User: The target is rubrerythrin from Clostridium, with this sequence: MYTVIDLIDKLIEIDRSSEEYYLKISKDDKLKEKIRILTKALAKKDRRHIDSYLEIKSKIQESEDVEVDFFTYDKAVKLIYEFTGLRKKEEFSLGIREFVLDALEFEKESLALVLRIRGLLVNSQADTYKENYKILTSIVELEKSHVKDIEGLKEYIN

The starting design is a 90-residue minibinder: SEAKRLLKKVHALLSMYYKFLFGLLDKEEVKEKLKEVEKTKKKVKKLYDKYKKGGGKLSEDELKELEEALEDLEDMEKDIKKVLKAEQNQ

Computed backbone of the complex, before any changes:
Amino acid sequence: MYTVIDLIDKLIEIDRSSEEYYLKISKDDKLKEKIRILTKALAKKDRRHIDSYLEIKSKIQESEDVEVDFFTYDKAVKLIYEFTGLRKKEEFSLGIREFVLDALEFEKESLALVLRIRGLLVNSQADTYKENYKILTSIVELEKSHVKDIEGLKEYIN
Amino acid sequence: SEAKRLLKKVHALLSMYYKFLFGLLDKEEVKEKLKEVEKTKKKVKKLYDKYKKGGGKLSEDELKELEEALEDLEDMEKDIKKVLKAEQNQ
Repeated sequence: MYTVIDLIDKLIEIDRSSEEYYLKISKDDKLKEKIRILTKALAKKDRRHIDSYLEIKSKIQESEDVEVDFFTYDKAVKLIYEFTGLRKKEEFSLGIREFVLDALEFEKESLALVLRIRGLLVNSQADTYKENYKILTSIVELEKSHVKDIEGLKEYIN
Repeated sequence: SEAKRLLKKVHALLSMYYKFLFGLLDKEEVKEKLKEVEKTKKKVKKLYDKYKKGGGKLSEDELKELEEALEDLEDMEKDIKKVLKAEQNQ
């Protein structure tokens, strides 16, 4: 059985990888102190985002219809996989401003990914009233809020 | 409410903290703001402990906001002190 819960778990793993990337940089004692502090702050934001996903998951009731047909699920997983493949960066000699801009790009692309996945659930207007669509809408709202949070940091760069 | 006022002050201190991190603030201004961070941390901790123990009227979301604010204040305090110490030694 394929579920929107399984898709949420894959989205959480994207954020865990992002958190791990920033934590690794924050612990590199060869980097400037302010870069390490910023990346620690970015990791903290990822952790809070993960916690919010987990909170949404914890509220899903057993009676809710969370099923996704195989073909829709397969397309969603392929989009997630393509996103993770494109997101791998080896370079972390970036300056403090570039880290903020990269984080913002990542969050905007993450929002776009969730919007695309939610769109895959819709074959007719009636599908937008189903529980799996409503759950992904909650995730979309979290992604929008996270984008706004990172956009706030952009005010401090050129 | 007191929670809303404190959270608004935490957001203002976070704005100052990021300005400091990006090199947009004077060291003397940051030292003064560090005192405000420390004072605000005590107030937020006191309020958080009160509601967590007493089960006041705050929602789980509001308690989460206070908890995150406390973490941010602790991090700001430590980070500002660390950067000020490192720059003093150079």

How does it sit on the target?

Model: All the structures and binding effects discussed here are computed, and none is measured. The binder meets a helical surface with its first and third helices. On helix 1, S15, Y18, K19 and F22 gather around target Y156, with F22 also reaching a nonpolar patch. Binder F20 and L21 lie by target K34.

On helix 3, E71, D72 and D75 form salt bridges with a basic cluster of target K44, R47 and R48. Farther along, that helix passes target I37, K34 and E33.

User: What does S15→L do in the binder's helix 1?

Model: Predicted affinity decreases sharply. Serine hydrogen-bonds to target Y156, whereas leucine only rests against it. Binder L21 also loses contact with target K34, and binder K64 loses its hydrogen bond to target S52. A nonpolar contact seems a poor substitute for the small hydroxyl. The starting design remains the parent, the best design so far, on which the next edit is made.

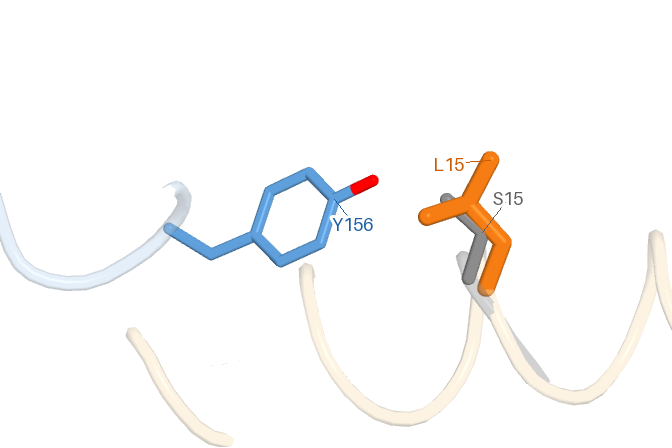
Binder S15→L beside target Y156, with the old side chain gray, the new one orange and target residues blue. Throughout, dashed lines are the polar contacts of just the one model drawn; the text follows the consensus of the predictions, so the two can differ.

User: And K19→M, one turn along?

Model: It underperforms the parent by a wide margin in silico. Lysine lies against target Y156, but the methionine variant cannot be placed reliably on the target. Methionine keeps a long, flexible chain, so the charge may matter, though the contacts do not show why.

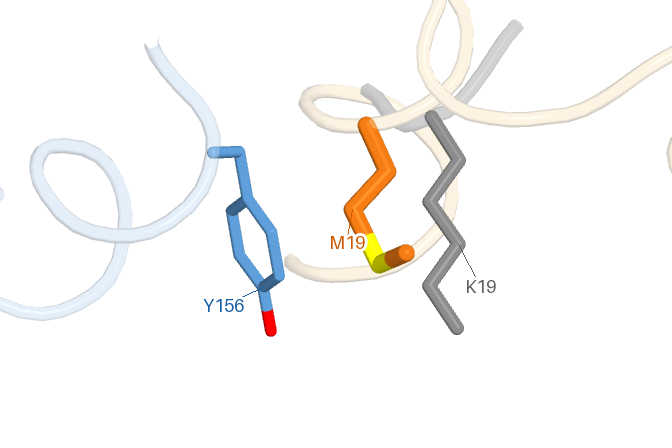
Binder K19→M with target Y156.

User: What happens with F22→K?

Model: This step brings a large decrease in predicted affinity. The phenylalanine ring nestles among target I96, V100, Y156 and I157, and with lysine there is no dependable model of the complex. Burying a charge in such nonpolar surroundings is probably costly.

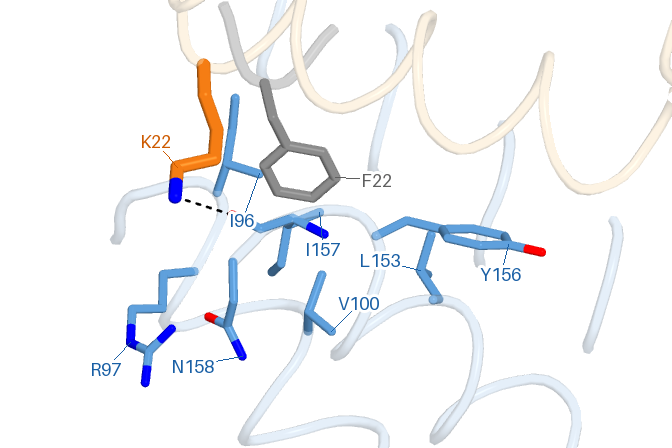
Binder F22→K among target residues including I96, V100, Y156 and I157.

User: How about F22→L?

Model: Leucine also underperforms heavily in silico. It still touches target I96, Y156 and I157 but misses V100. Binder Y18 loses contact with target Y156, while binder F20 gains one with target K34. Being hydrophobic is apparently not enough, and the ring's size and shape may be what fills this patch.

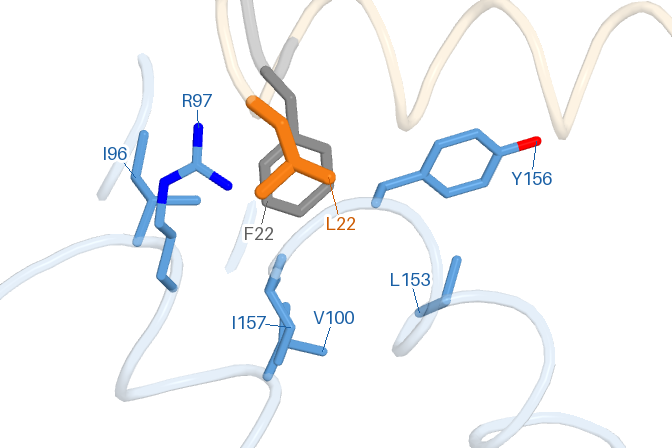
Binder F22→L among target residues including I96, V100, Y156 and I157.

User: Over on helix 3, what does D75→E do?

Model: Predicted affinity decreases steeply. Aspartate forms a salt bridge with target K44, while the glutamate variant's placement is uncertain. The charge is the same, which suggests that the extra methylene spoils the geometry of the pairing.

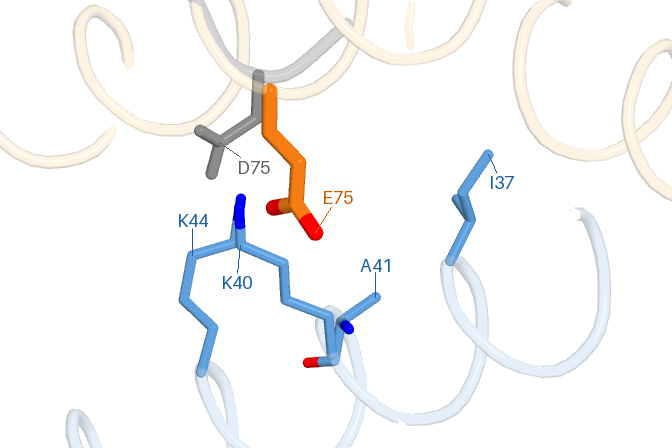
Binder D75→E, overlaid on the parent's pose, with target I37, K40, A41 and K44.

User: And D72→N?

Model: In silico, it greatly underperforms the parent. Binder D72 pairs with both K44 and R48 on the target, and asparagine yields no trustworthy arrangement of the two proteins. Since the amide is nearly the same size but neutral, the lost charge is a likely cause.

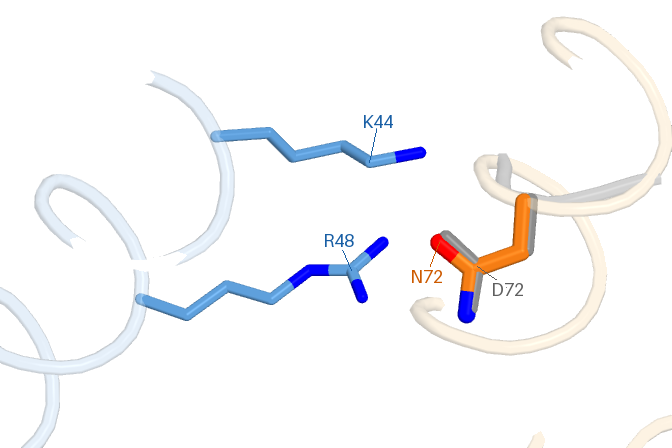
Binder D72→N, overlaid on the parent's pose, with target K44 and R48.

User: What about E68→K, a turn earlier on that helix?

Model: There is a large decrease in predicted affinity. Like glutamate, lysine lies against target R48 and keeps a backbone hydrogen bond with it. Elsewhere, the bond from binder K64 to target S52 disappears, as does a close approach between binder E60 and the similarly charged target E55. The likeliest problem is a positive charge beside the target's basic cluster.

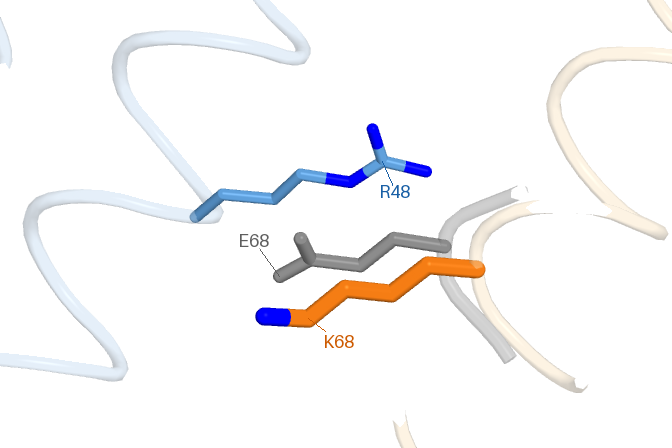
Binder E68→K with target R48.

User: How does E68→R fare?

Model: It underperforms in silico, though less severely than lysine. The contact and backbone hydrogen bond with target R48 persist, but the two arginines now bring like charges close together. Repulsion is a plausible cost, although the contacts do not explain why arginine does less harm than lysine.

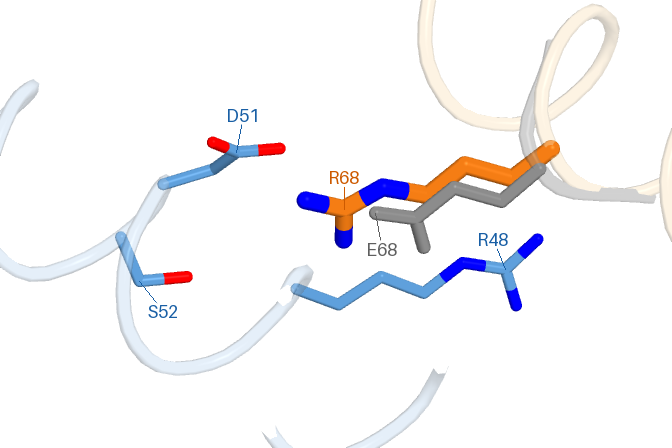
Binder E68→R with target R48, D51 and S52.

User: Back on helix 1, what does F20→E do?

Model: Predicted affinity decreases greatly. In the parent, F20 engages target K34 only through a backbone hydrogen bond, yet the glutamate variant has no reliable docking position. That bond alone does not account for the result. The ring may help support the binder's own fold.

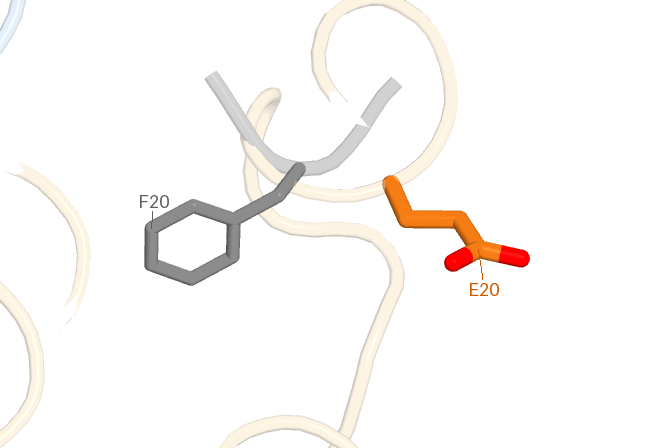
Binder F20→E, overlaid on the parent's pose, with no target residue near enough to draw.

User: And S15→Y?

Model: This step underperforms badly in silico, so the starting design is still the parent. Tyrosine leans on target Y156 without making serine's hydrogen bond, and the bond between binder K64 and target S52 is lost too. Tyrosine has a hydroxyl, but presumably holds it too far from the backbone to stand in for serine's.

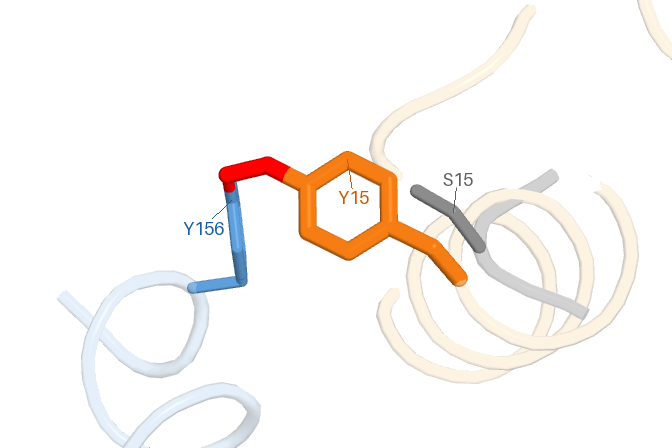
Binder S15→Y with target Y156.

User: What about E68→Y?

Model: It outperforms the parent in silico. Tyrosine keeps the contact and backbone hydrogen bond with target R48 and adds a hydrogen bond to target D51. A neutral ring probably suits this spot because it can lie along the arginine without repulsion while offering a hydroxyl to the aspartate.

Binder E60 is no longer close to target E55, and binder K64 no longer bonds to target S52. Both changes also occur with lysine and arginine here, so they are unlikely to explain the gain. E68→Y is carried forward in the new parent.

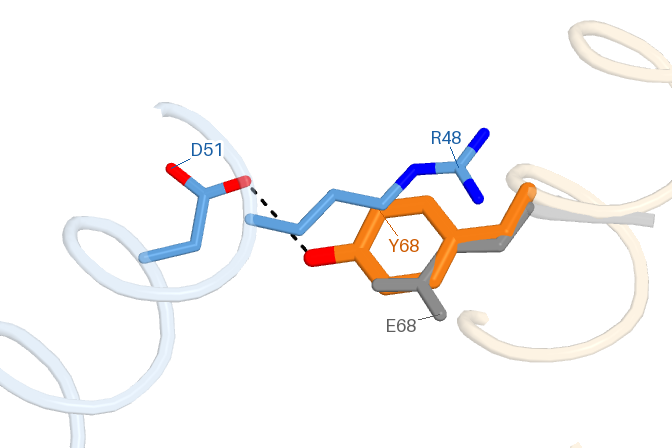
Binder E68→Y with target R48 and D51.

User: On that parent, what does D72→S do?

Model: Predicted affinity decreases sharply. Aspartate still bridges target K44 and R48 in the parent, whereas serine leaves the binding mode unresolved. A short, neutral side chain probably cannot replace a carboxylate between two positive groups.

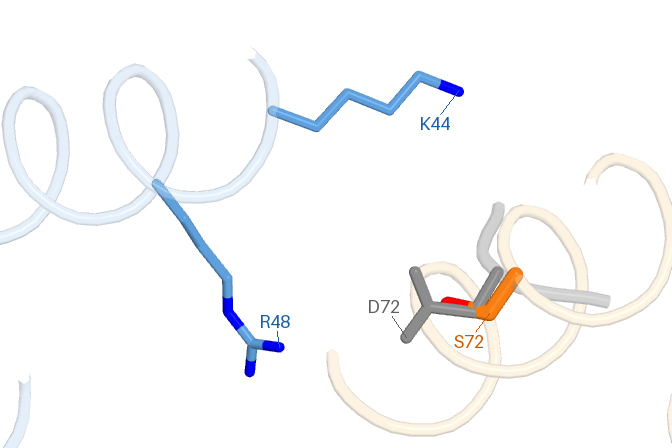
Binder D72→S with target K44 and R48.

User: How does S15→M compare?

Model: It underperforms the parent in silico. Methionine touches target Y156 but gives up the hydrogen bond. Binder Y18 also comes away from target Y156, and binder F20 loses its backbone bond with target K34. As with leucine and tyrosine, the lost hydrogen bond and added bulk may both count against it.

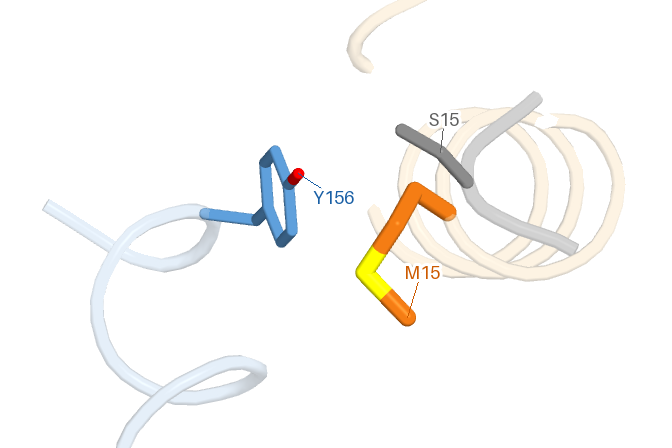
Binder S15→M with target Y156.

User: What does F22→L do now that the binder carries Y68?

Model: Predicted affinity decreases on this parent too, though less drastically. Leucine holds on to target I96 and Y156 but loses V100 and I157. Again, the smaller side chain seems to cover too little of the nonpolar patch, and F22 stays.

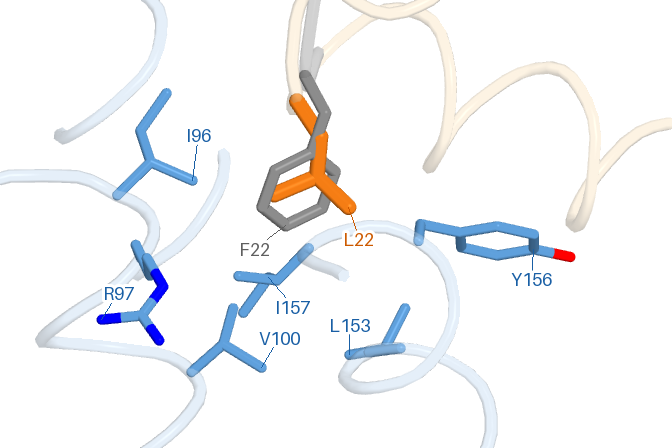
Binder F22→L with nearby target residues including I96, V100, Y156 and I157.

User: And L24→A, in the loop after helix 1?

Model: Predicted affinity is essentially unchanged. Leucine only grazes target Y156, and alanine makes no lasting contact with the target, so that touch appears to contribute little. The parent keeps L24.

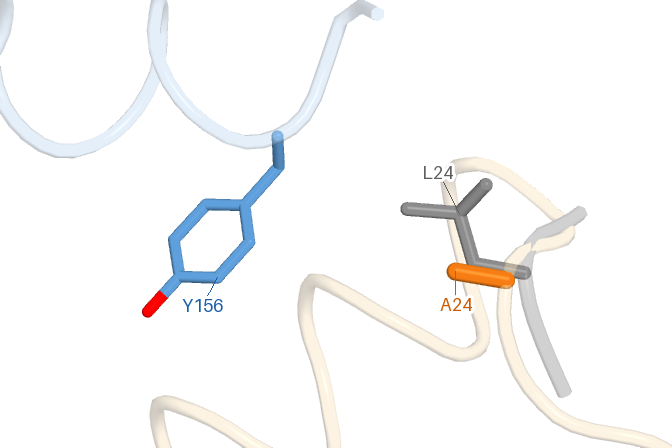
Binder L24→A with target Y156.

User: What happens with A86→I, near the end of helix 3?

Model: Predicted affinity increases. Alanine has no consistent contact with the target, while isoleucine reaches target E33. The larger, branched side chain plausibly rests on the nonpolar stem of that glutamate and extends the interface. A86→I joins E68→Y in the parent.

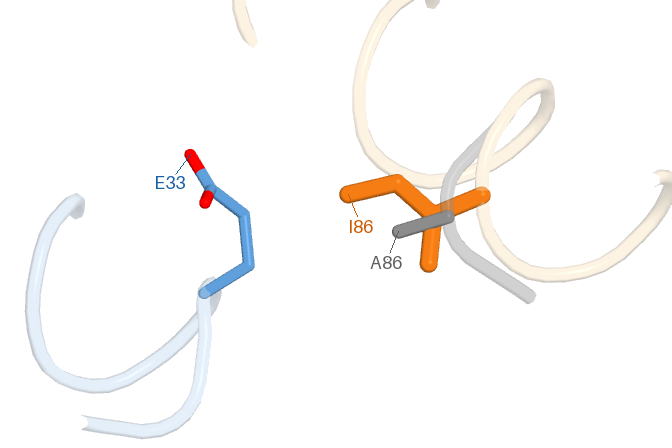
Binder A86→I with target E33.

User: What about D72→E?

Model: It underperforms by a large margin in silico, and the edit is dropped. Aspartate's salt bridges with target K44 and R48 give way to a complex that cannot be modelled with confidence. Glutamate keeps the charge and asparagine roughly keeps the size, so this position seems to need both together.

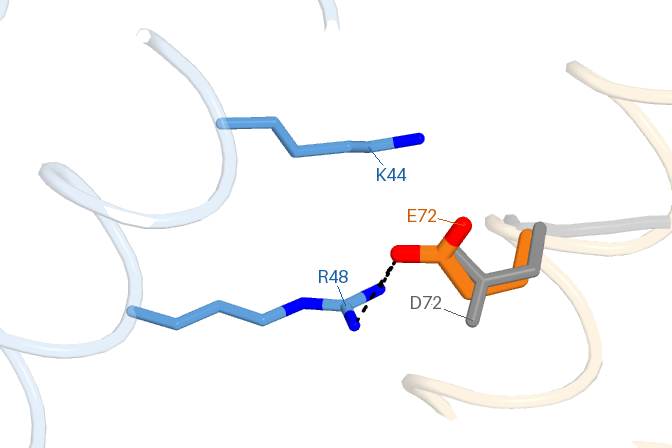
Binder D72→E with target K44 and R48.

User: Which design is best overall?

Model: It is the one carrying E68→Y and A86→I: SEAKRLLKKVHALLSMYYKFLFGLLDKEEVKEKLKEVEKTKKKVKKLYDKYKKGGGKLSEDELKELEYALEDLEDMEKDIKKVLKIEQNQ

It far outperforms the starting design in silico, and its interface is predicted with confidence. The central contacts of both helices remain, joined by binder Y68 bonding to target D51 and binder I86 touching target E33. Binder D79 also forms a salt bridge with target K40, while the starting bridge between binder E87 and target K34 is absent.

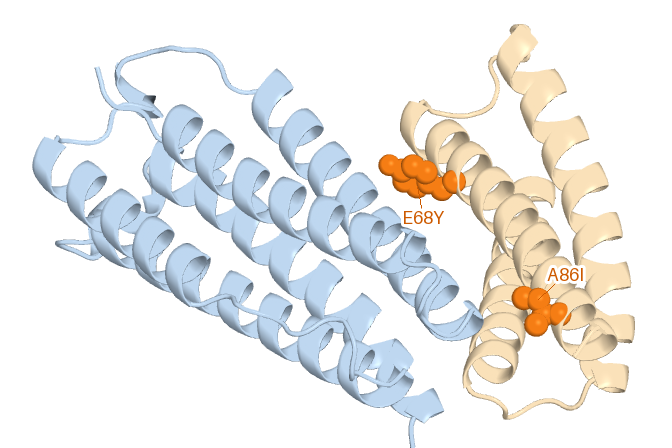
The whole final complex, with the target pale blue, the binder pale orange and the side chains changed by E68→Y and A86→I as orange spheres.

User: What does this target want from a binder?

Model: The predictions favor two kinds of chemistry. On the binder's helix 1, they favor a phenylalanine ring at 22 to cover target I96, V100, Y156 and I157, a small serine at 15 to hydrogen-bond with target Y156, and lysine at 19 alongside that ring. Binder F20 is also preferred to glutamate, for less obvious reasons.

On helix 3, they favor short, negative aspartates at 72 and 75, facing the target's basic cluster around K44 and R48. Tyrosine at 68 suits target R48 and D51, and isoleucine at 86 adds contact at the edge of the site. Trimming loop position 24 to alanine makes little difference.

The predictions argue against bulky residues at binder position 15, a smaller or charged side chain at 22, positive charge at 68, a neutral residue at 72, and lengthening the aspartate at 72 or 75 to glutamate.